Side-chain preferences of a minibinder against a soybean replication protein A domain protein

The surface covered by this binder was a patch of strands and loops, rich in lysine and arginine, with aromatic, aliphatic and acidic side chains among them. It belonged to the replication protein A 70 kDa DNA-binding subunit B/D first OB fold domain-containing protein from Glycine subgen. Soja. All structures and binding effects here were computed, and none was measured.

Target sequence: MARVADKIKLIDGSRETLKLSVRIIDLWFIGIPGKTEQAEMVVVDSDGDEIHVVCKQDQLKSRKADLKENLTYVMHNFKVIKNDGKLKNCDHEYKLCFIGVTVVRKCDMEQLPFRKFRFFAFSSVIAGHFKIGLLVDVIGVVDEVLFRYVSSKNTRVVLNLKDLSGQVLSCTLWENYCLQFLSYLNDIEDERPIVILLTHARIKEAQGSYPASVSNSFKASKLMINDLVLEIQEFRERYFGNVLLM

Starting 72-residue minibinder: MKRAEVLFEFVKDDGDPDFADFLLPGLSDFDDYIDDPGLLDAARRVKAEAPENIKPRLEEFIEDVERRLRRR

Here is the predicted structure of the unmutated complex.
């Protein structure tokens, strides 16, 4: 009798012999390729529940070519650890870490969900209605570039974004995300409005005279600028009208 | 990738609390940094020299890492 896959929502840290049938819905790499590199990912099961999974350097070299965003896998045997960082990619109590006995096998399971972005309303950020430390997705049109700073120590750009309701929210893009945005600005030849989608964004609550804002996470964010993804196309249609955006 | 000690020095020297708020929680996302036995010593040393507006952020980082290490 084939073993039934465990449900992500039921993972409670009691055992390491979990069997998961999942899609990798988000994959990013931290560190220096060929040296101290690790892969991190979010996986989703058939119920749509998500968990953060880490593949540290000692387990990555043999597996890196096999791990692809949007592919589906049977994975089993993990170290189960608390999801206890200040910033969380998933709202699950636990994370999973690959260990020497972890088995990862590509397996076609088209029924497994694809990524759903969790777009956060700018009014909710401004009102303080969010879970502290939980990373969120944001989408908005660039209303203004407020500030840019490039130095040997740090690099950032600060934007005002406007969402579908017309609310404005400050967004800081740090480091490579800043460079990606500035490179886009330097390379564009048209004056089309700029819509950005930023995944795994950190919400910084209002503090004193400083209003609430968002920024990219250290390495987990992906920044999409006027990309052809469905969500940006739908935002542009709703914000500007569909004919004028074509 | 920059070493953690260099990143703490950048936070200290820059004096920008927004950079500290970006960087320090991001470092705690890497289990390999948390497991580095020199991490807390580097953070404490840099905190001692940090501007007053930066010190609380380094202290919060240190406390968070200590809490997480106790849970492992």
């Amino acid at each position: 009798m084939a073993r039934v896959a465990d449900k992500i929502k039921l993972i409670d840290g009691s055992r390491e012999t979990l069997k998961l049938s999942v899609r990798i819905i988000d994959l990013w790499f931290i560190g220096i390729p060929g040296k101290t590199e690790q892969a991190e990912m979010v996986v989703v099961d058939s119920d749509g529940d998500e968990i953060h999974v880490v593949c540290k350097q000692d387990q990555l070299k043999s597996r890196k070519a096999d791990l692809k965003e949007n592919l589906t896998y049977v994975m089993h045997n993990f170290k189960v650890i608390k999801n206890d960082g200040k910033l969380k990619n998933c709202d699950h109590e636990y994370k999973l870490c690959f260990i020497g006995v972890t088995v990862v096998r590509k397996c076609d399971m088209e029924q497994l969900p694809f990524r759903k972005f969790r777009f956060f309303a700018f009014s909710s950020v401004i009102a303080g209605h969010f879970k502290i430390g939980l990373l969120v997705d944001v989408i908005g049109v660039v209303d203004e570039v407020l500030f840019r700073y490039v130095s040997s120590k740090n690099t950032r750009v600060v934007l005002n974004l406007k969402d579908l309701s017309g609310q404005v929210l400050s967004c800081t893009l740090w480091e490579n995300y800043c460079l990606q945005f500035l490179s886009y600005l330097n390379d564009i030849e048209d004056e089309r409005p700029i819509v950005i989608l930023l995944t795994h964004a950190r919400i910084k609550e209002a503090q004193g005279s400083y209003p609430a804002s968002v920024s990219n996470s250290f390495k987990a964010s992906k920044l999409m600028i006027n990309d052809l993804v469905l969500e940006i196309q739908e935002f542009r249609e709703r914000y500007f009208g569909n004919v004028l955006l074509m | 990738m920059k070493r953690a000690e260099v990143l703490f020095e950048f936070v200290k020297d820059d004096g920008d609390p927004d950079f500290a708020d970006f960087l320090l929680p991001g470092l705690s996302d890497f289990d390999d940094y948390i497991d580095d036995p020199g991490l807390l010593d580097a953070a404490r040393r840099v905190k001692a020299e940090a501007p007053e507006n930066i010190k609380p952020r380094l202290e919060e980082f240190i406390e968070d890492v200590e809490r997480r290490l106790r849970r492992r």

Each candidate was made by mutating the incumbent, the best binder design up to that point, and was judged against it.

In the candidate with phenylalanine in place of Asp16, predicted recognition of the target was far poorer. This loop aspartate had formed a salt bridge with target Arg156, which a phenyl ring cannot do. No reliable complex emerged, plausibly because that pairing was gone, and the starting design stayed.

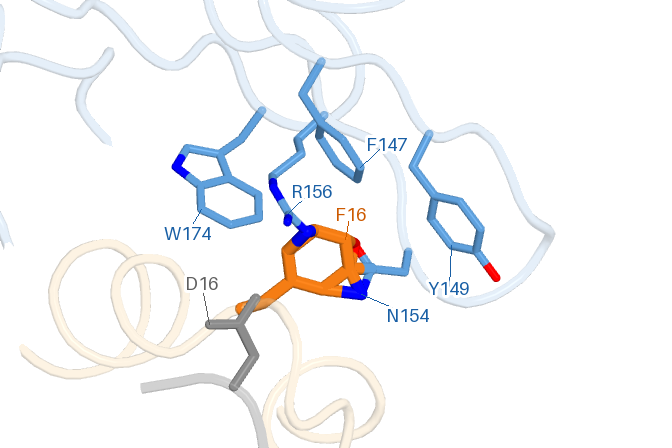
Phenylalanine (orange) in place of Asp16 (gray), with target residues including Arg156 and Trp174 in blue. Only one of the repeated predictions is pictured each time, with dashes for its possible hydrogen bonds; the description keeps to bonds found in a majority of the models.

Binding was modelled for glutamate in place of both Arg3 and Asp31, and the pair helped. In helix 3, Asp31 had rested against target Lys56. The longer Glu31 kept that contact and added a salt bridge to target Lys95 and a backbone hydrogen bond with target Gln38. Glu3, in helix 1, only grazed the target, where arginine had made no steady contact. Their contributions were not separated here, and both were carried forward.

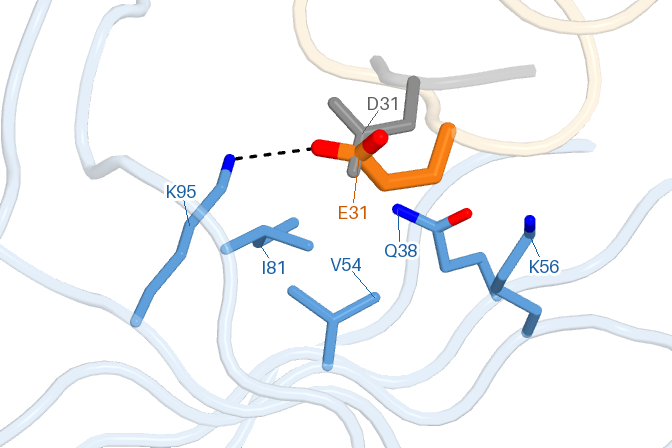
Glutamate in place of Asp31, with target Gln38, Lys56 and Lys95.

Swapping in asparagine for Arg68 and glutamine for Arg71 left a much weaker predicted binder, with no dependable placement. In helix 5, Arg68 had paired with target Asp84, although both arginines also lay near target lysines. Losing that bridge may have outweighed any relief of repulsion.

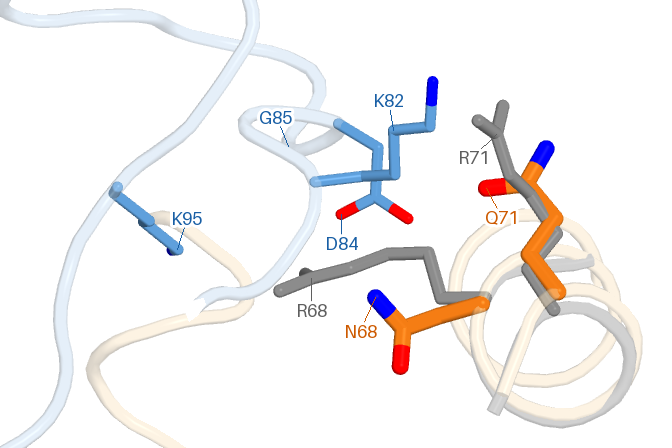
Asparagine and glutamine in place of Arg68 and Arg71, overlaid on the incumbent's pose, with target Lys82, Asp84 and Lys95.

Tryptophan in place of Phe30 appeared detrimental to predicted binding. The larger ring on this loop still touched target Ile30 and Gln38, but traded target Thr36 for Gly31. Among other shifts, binder Phe10 and Phe19 each lost a contact, suggesting that the extra bulk disturbed how the binder sat.

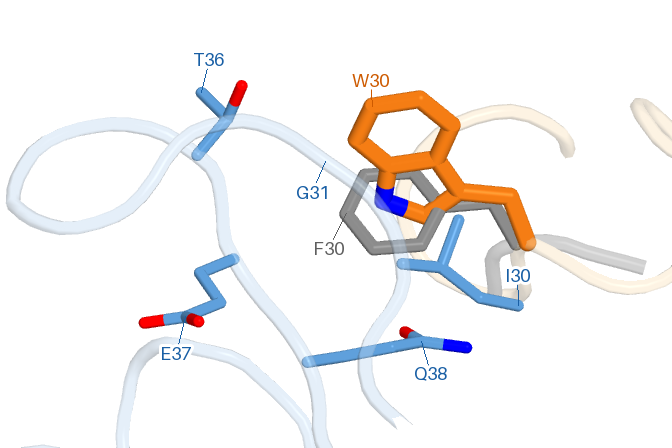
Tryptophan in place of Phe30, with target Ile30, Gly31 and Gln38.

With tyrosine in place of Asp18 and phenylalanine in place of Glu31, predicted recognition was poorer. Tyr18, in helix 2, stayed against target Trp174 and gained a hydrogen bond to target Thr172. Phe31, however, lost all of the glutamate's contacts, including the bridge to target Lys95, which seemed the likelier cost.

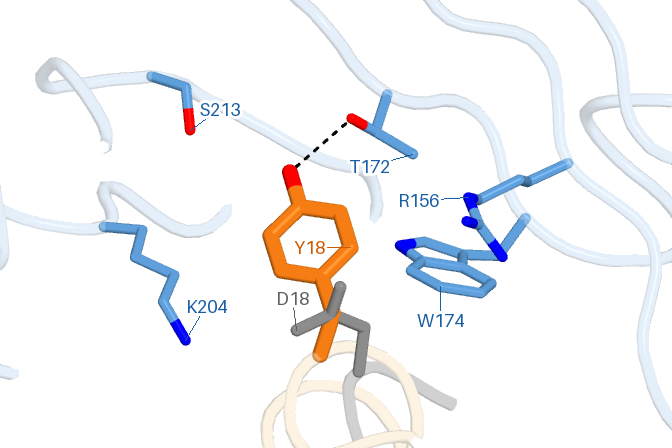
Tyrosine in place of Asp18, with target Thr172, Trp174 and Lys204.

Binding was computed for aspartate in place of Phe22 and isoleucine in place of Phe30, which together hurt it badly. In helix 2, Phe22 had lain against target Trp174, Glu175 and Phe218. A carboxylate is a poor match for two rings and an acid, which could explain why no convincing complex formed, though Ile30 in the binder may have contributed.

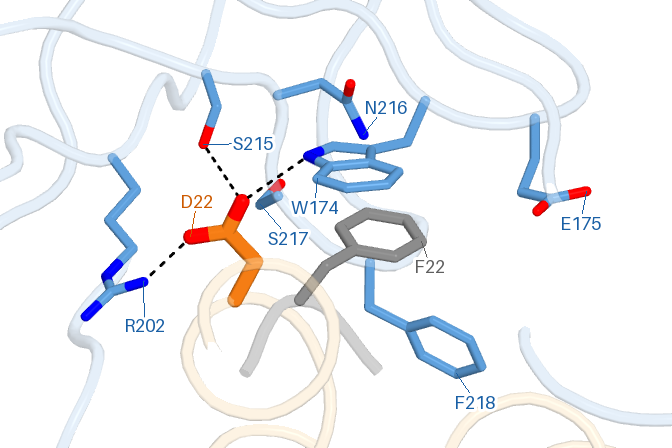
Aspartate in place of Phe22, with target Trp174, Glu175 and Phe218.

Putting arginine in place of Phe30 gave a stronger predicted binder and a new incumbent. Of the ring's contacts, arginine kept only target Ile30, and it made no salt bridge. Next door, binder Asp29 settled against target Gly85 and Lys86 and hydrogen-bonded to the latter's backbone, so the benefit may have been indirect.

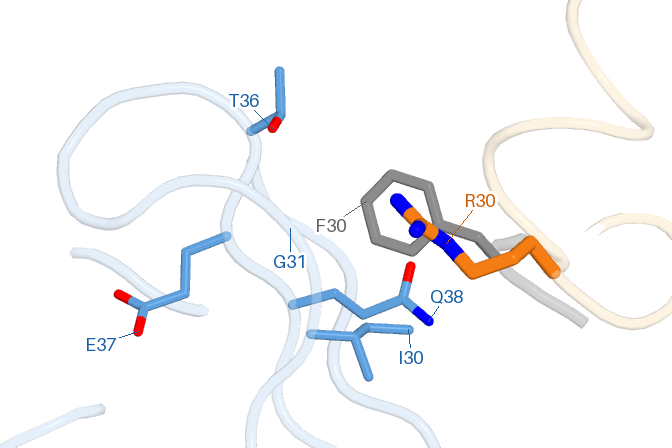
Arginine in place of Phe30, with target Ile30, Thr36 and Gln38.

Glutamate in place of both Phe22 and Asp64 appeared highly detrimental to modelled binding, and the binder could not be placed with confidence. One mutation removed the ring from target Trp174 and Phe218. The other, chemically milder, lengthened a helix 5 acid that had paired with target Lys86.

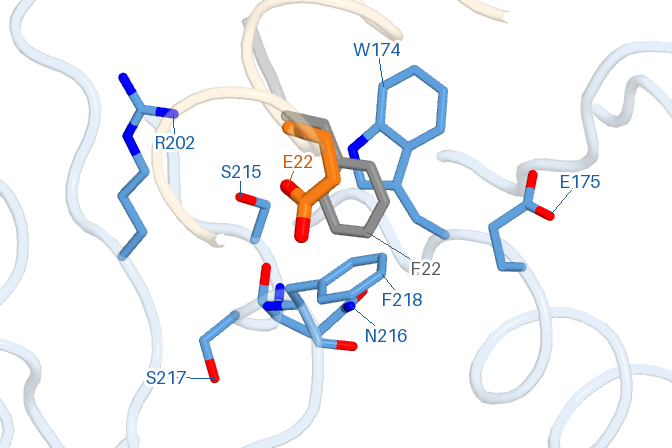
Glutamate in place of Phe22, overlaid on the incumbent's pose, with target Trp174 and Phe218.

In the candidate with only glutamate in place of Phe22, predicted recognition was again far poorer, with no trustworthy pose. This mutation was therefore enough by itself. It probably sacrificed aromatic packing on target Trp174 and Phe218 while bringing a negative charge near target Glu175.

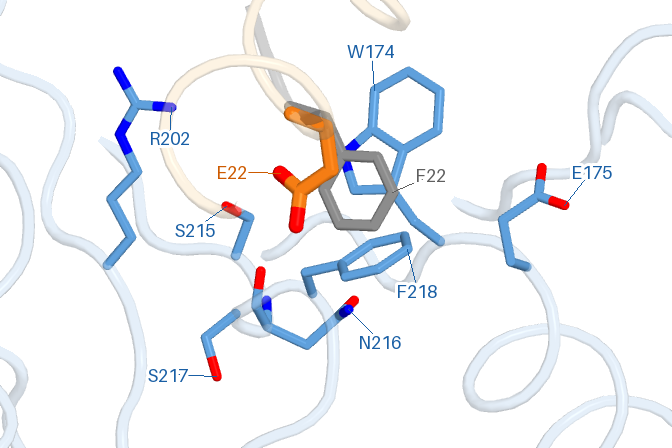
Glutamate in place of Phe22, overlaid on the incumbent's pose, with target Trp174, Glu175 and Phe218.

Binding was modelled for glutamine in place of Arg30, which neither helped nor hurt appreciably. Glutamine kept the contact with target Ile30, reached target Phe218 and hydrogen-bonded to target Gln38. Arginine stayed, but the tie suggested that a flexible polar chain mattered more here than positive charge.

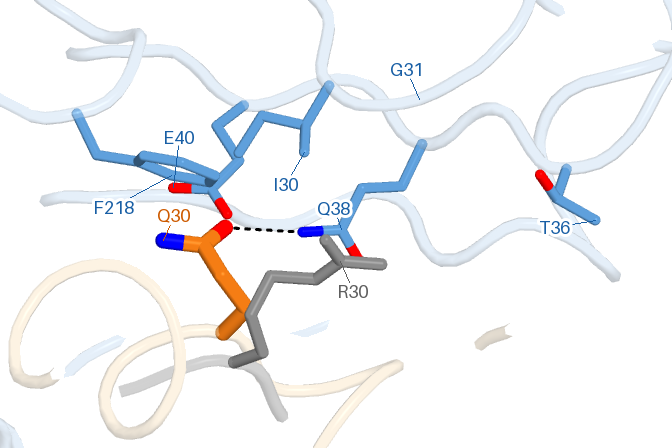
Glutamine in place of Arg30, with target Ile30, Gln38 and Phe218.

Swapping in tyrosine for Phe10, glutamine for Phe19 and alanine for Glu60 left a far weaker predicted binder that found no clear position. Phe10 had touched target Lys153, Phe19 in helix 2 had covered target Asn154, Trp174 and Glu175, and Glu60 in helix 5 had paired with target Lys86. Losing the Phe19 ring was a plausible cause, but it was not tested alone.

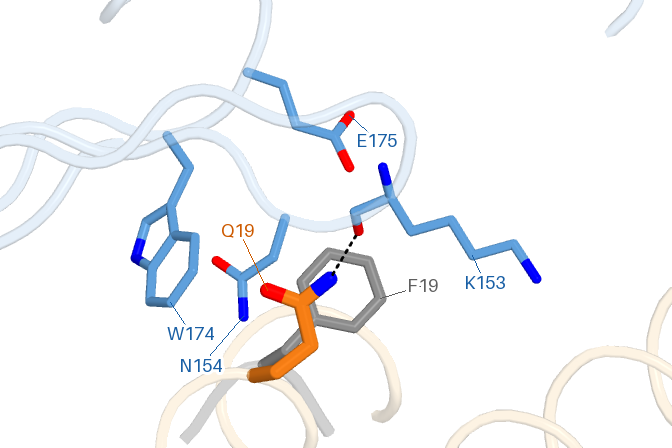
Glutamine in place of Phe19, with target Asn154, Trp174 and Glu175.

Arginine in place of Phe10 appeared beneficial to predicted binding and was carried forward. Where the helix 1 ring had simply leaned on target Lys153, arginine hydrogen-bonded to that residue's backbone and formed a salt bridge with target Glu175. A long, positively charged donor seemed well suited to both partners. Binder Leu7 also came against target Phe218.

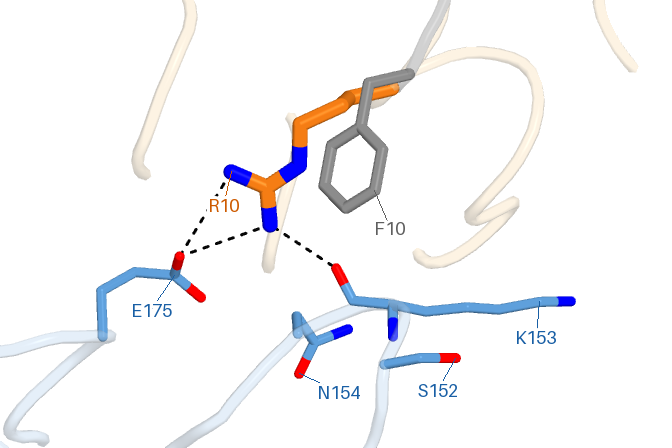
Arginine in place of Phe10, with target Lys153 and Glu175.

With aspartate in place of Glu31, predicted recognition was poorer. The glutamate had been lying against target Ile81 and pairing with target Lys95, whereas aspartate touched only target Lys56. Because the charge was unchanged, this lone reversion pointed to reach as glutamate's advantage.

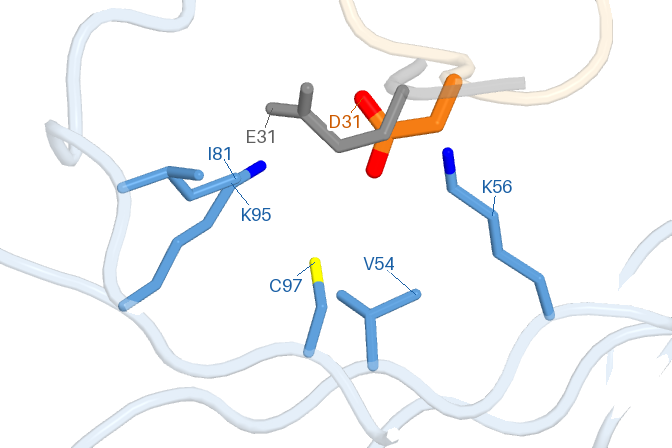
Aspartate in place of Glu31, with target Lys56, Ile81 and Lys95.

Binding was computed for glutamine in place of Arg10, which hurt it. The neutral amide preserved the hydrogen bond to the backbone of target Lys153 but gave up the bridge to target Glu175, and binder Leu7 left target Phe218. Charge thus seemed to be part of what arginine offered here.

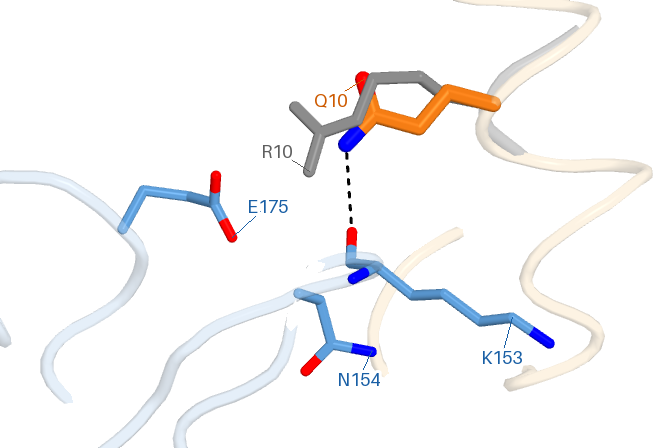
Glutamine in place of Arg10, with target Lys153, Asn154 and Glu175.

Putting leucine in place of Asp32 left an about equally good predicted binder, so the incumbent stood. The helix 3 aspartate had hydrogen-bonded to target Gln38. Leucine made a backbone hydrogen bond there and spread over target Ile30, Thr36 and Glu37. The contacts did not explain why this broader footprint brought no gain.

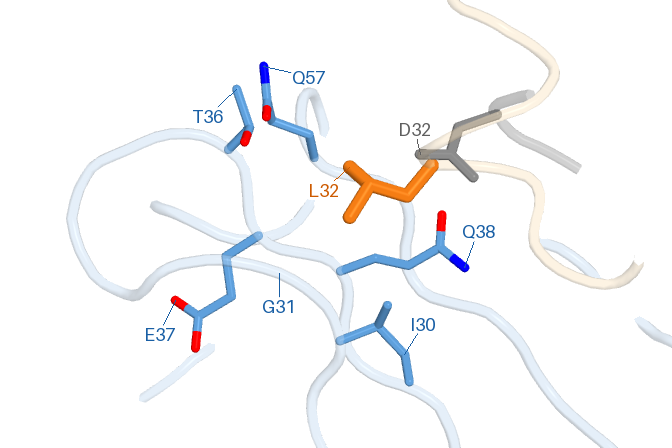
Leucine in place of Asp32, with target Ile30, Thr36, Glu37 and Gln38.

Leucine in place of both Asp14 and Asp21, with lysine in place of Phe19, appeared strongly detrimental to predicted binding. The leucines still touched the target, but Leu14 lost a hydrogen bond to target Asn154 and Leu21 a salt bridge to target Lys204. Lys19 stayed on target Trp174 and bonded to the backbone of target Lys153, which binder Arg10 released. Removing two acids and a ring while adding a cation probably suited this basic surface poorly, though no one mutation could be blamed.

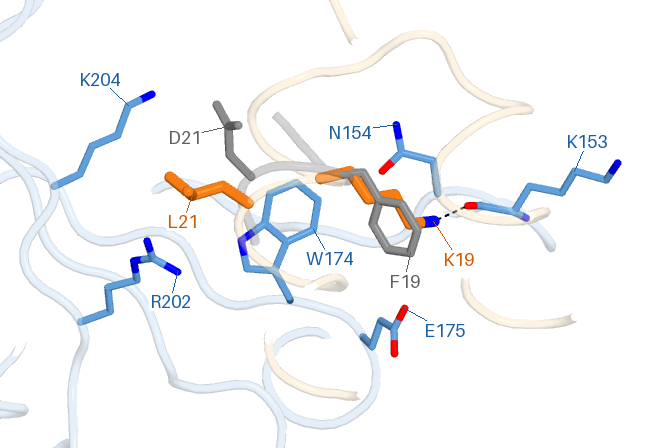
Lysine and leucine in place of Phe19 and Asp21, with target Lys153, Trp174, Arg202 and Lys204.

In the candidate with lysine in place of Arg71, predicted recognition was intact. Both side chains carried the same charge and merely brushed target Asp84 from the end of helix 5, consistent with a peripheral role. Arginine was retained.

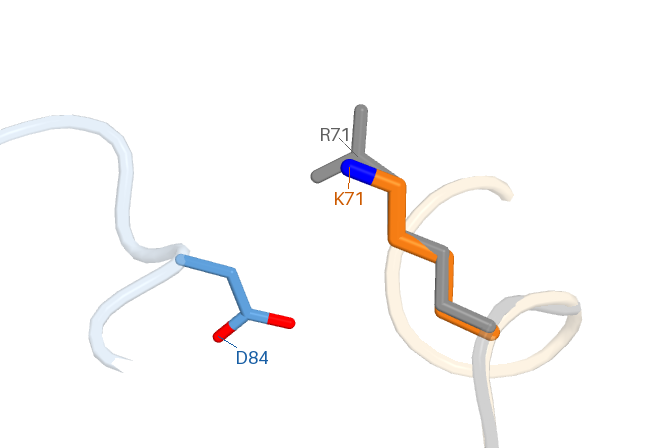
Lysine in place of Arg71, with target Asp84.

Binding was modelled for serine in place of both Asp14 and Asp29, plus histidine in place of Gly26, and the combination helped. In helix 2, glycine had hardly reached target Leu87, while histidine lay against target Leu87, Ser217 and Phe218. Ser29 kept the hydrogen bonds to the backbone of target Lys86 and Leu87, and Ser14 lost the one to target Asn154. Filling the space beside glycine was a likely benefit, but the three mutations were tested and kept only as a set.

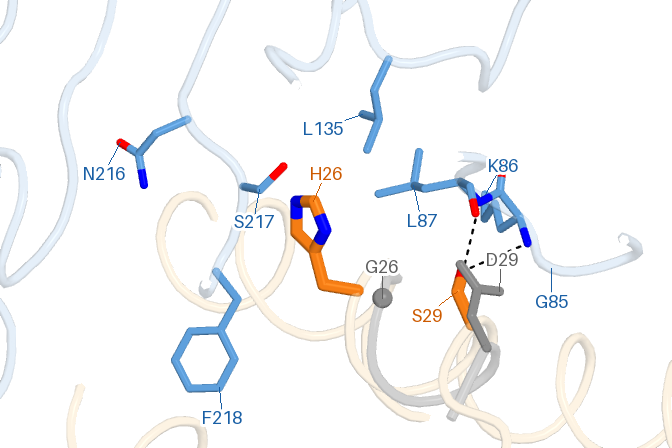
Serine and histidine in place of Asp29 and Gly26, with target Lys86, Leu87, Ser217 and Phe218.

That candidate was the best overall, with a confidently modelled interface and predicted binding far better than the starting design's. It differed from the start by Glu3, Arg10, Ser14, His26, Ser29, Arg30 and Glu31.

Final sequence: MKEAEVLFERVKDSGDPDFADFLLPHLSSREDYIDDPGLLDAARRVKAEAPENIKPRLEEFIEDVERRLRRR

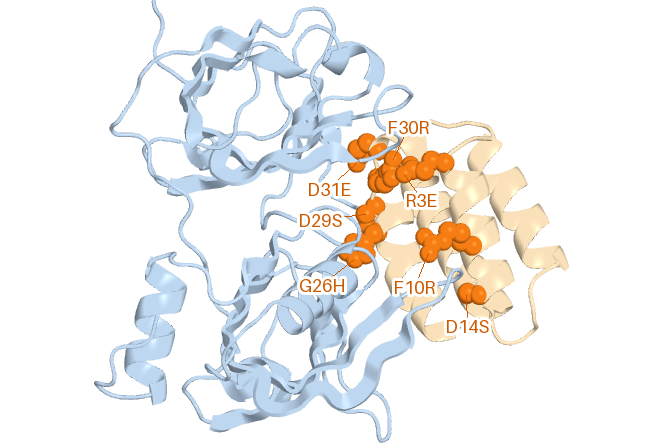
The whole final complex, with the target pale blue, the binder pale orange and the side chains that differ from the start as orange spheres.

Taken together, the predictions favored a binder whose helix 2 laid rings and nonpolar side chains across target Trp174, Phe218 and Leu87. Binder Phe22 had the clearest support, while the evidence for Phe19 and His26 came from combined mutations. Around that core, they favored complementary charges with enough reach: arginine at binder position 10 for target Glu175, aspartate at 16 for target Arg156, and glutamate at 31 for target Lys95. The bridges from binder Asp21 to target Lys204 and from binder Arg68 to target Asp84 also looked worth keeping, although neither was tested alone.

At the edges, the predictions preferred a flexible polar side chain at binder position 30, and tolerated leucine at 32 and lysine at 71. They argued against an acid at 22, a large aromatic at 30, a shorter acid at 31, and trading the salt bridges at 10 or 16 for neutral side chains.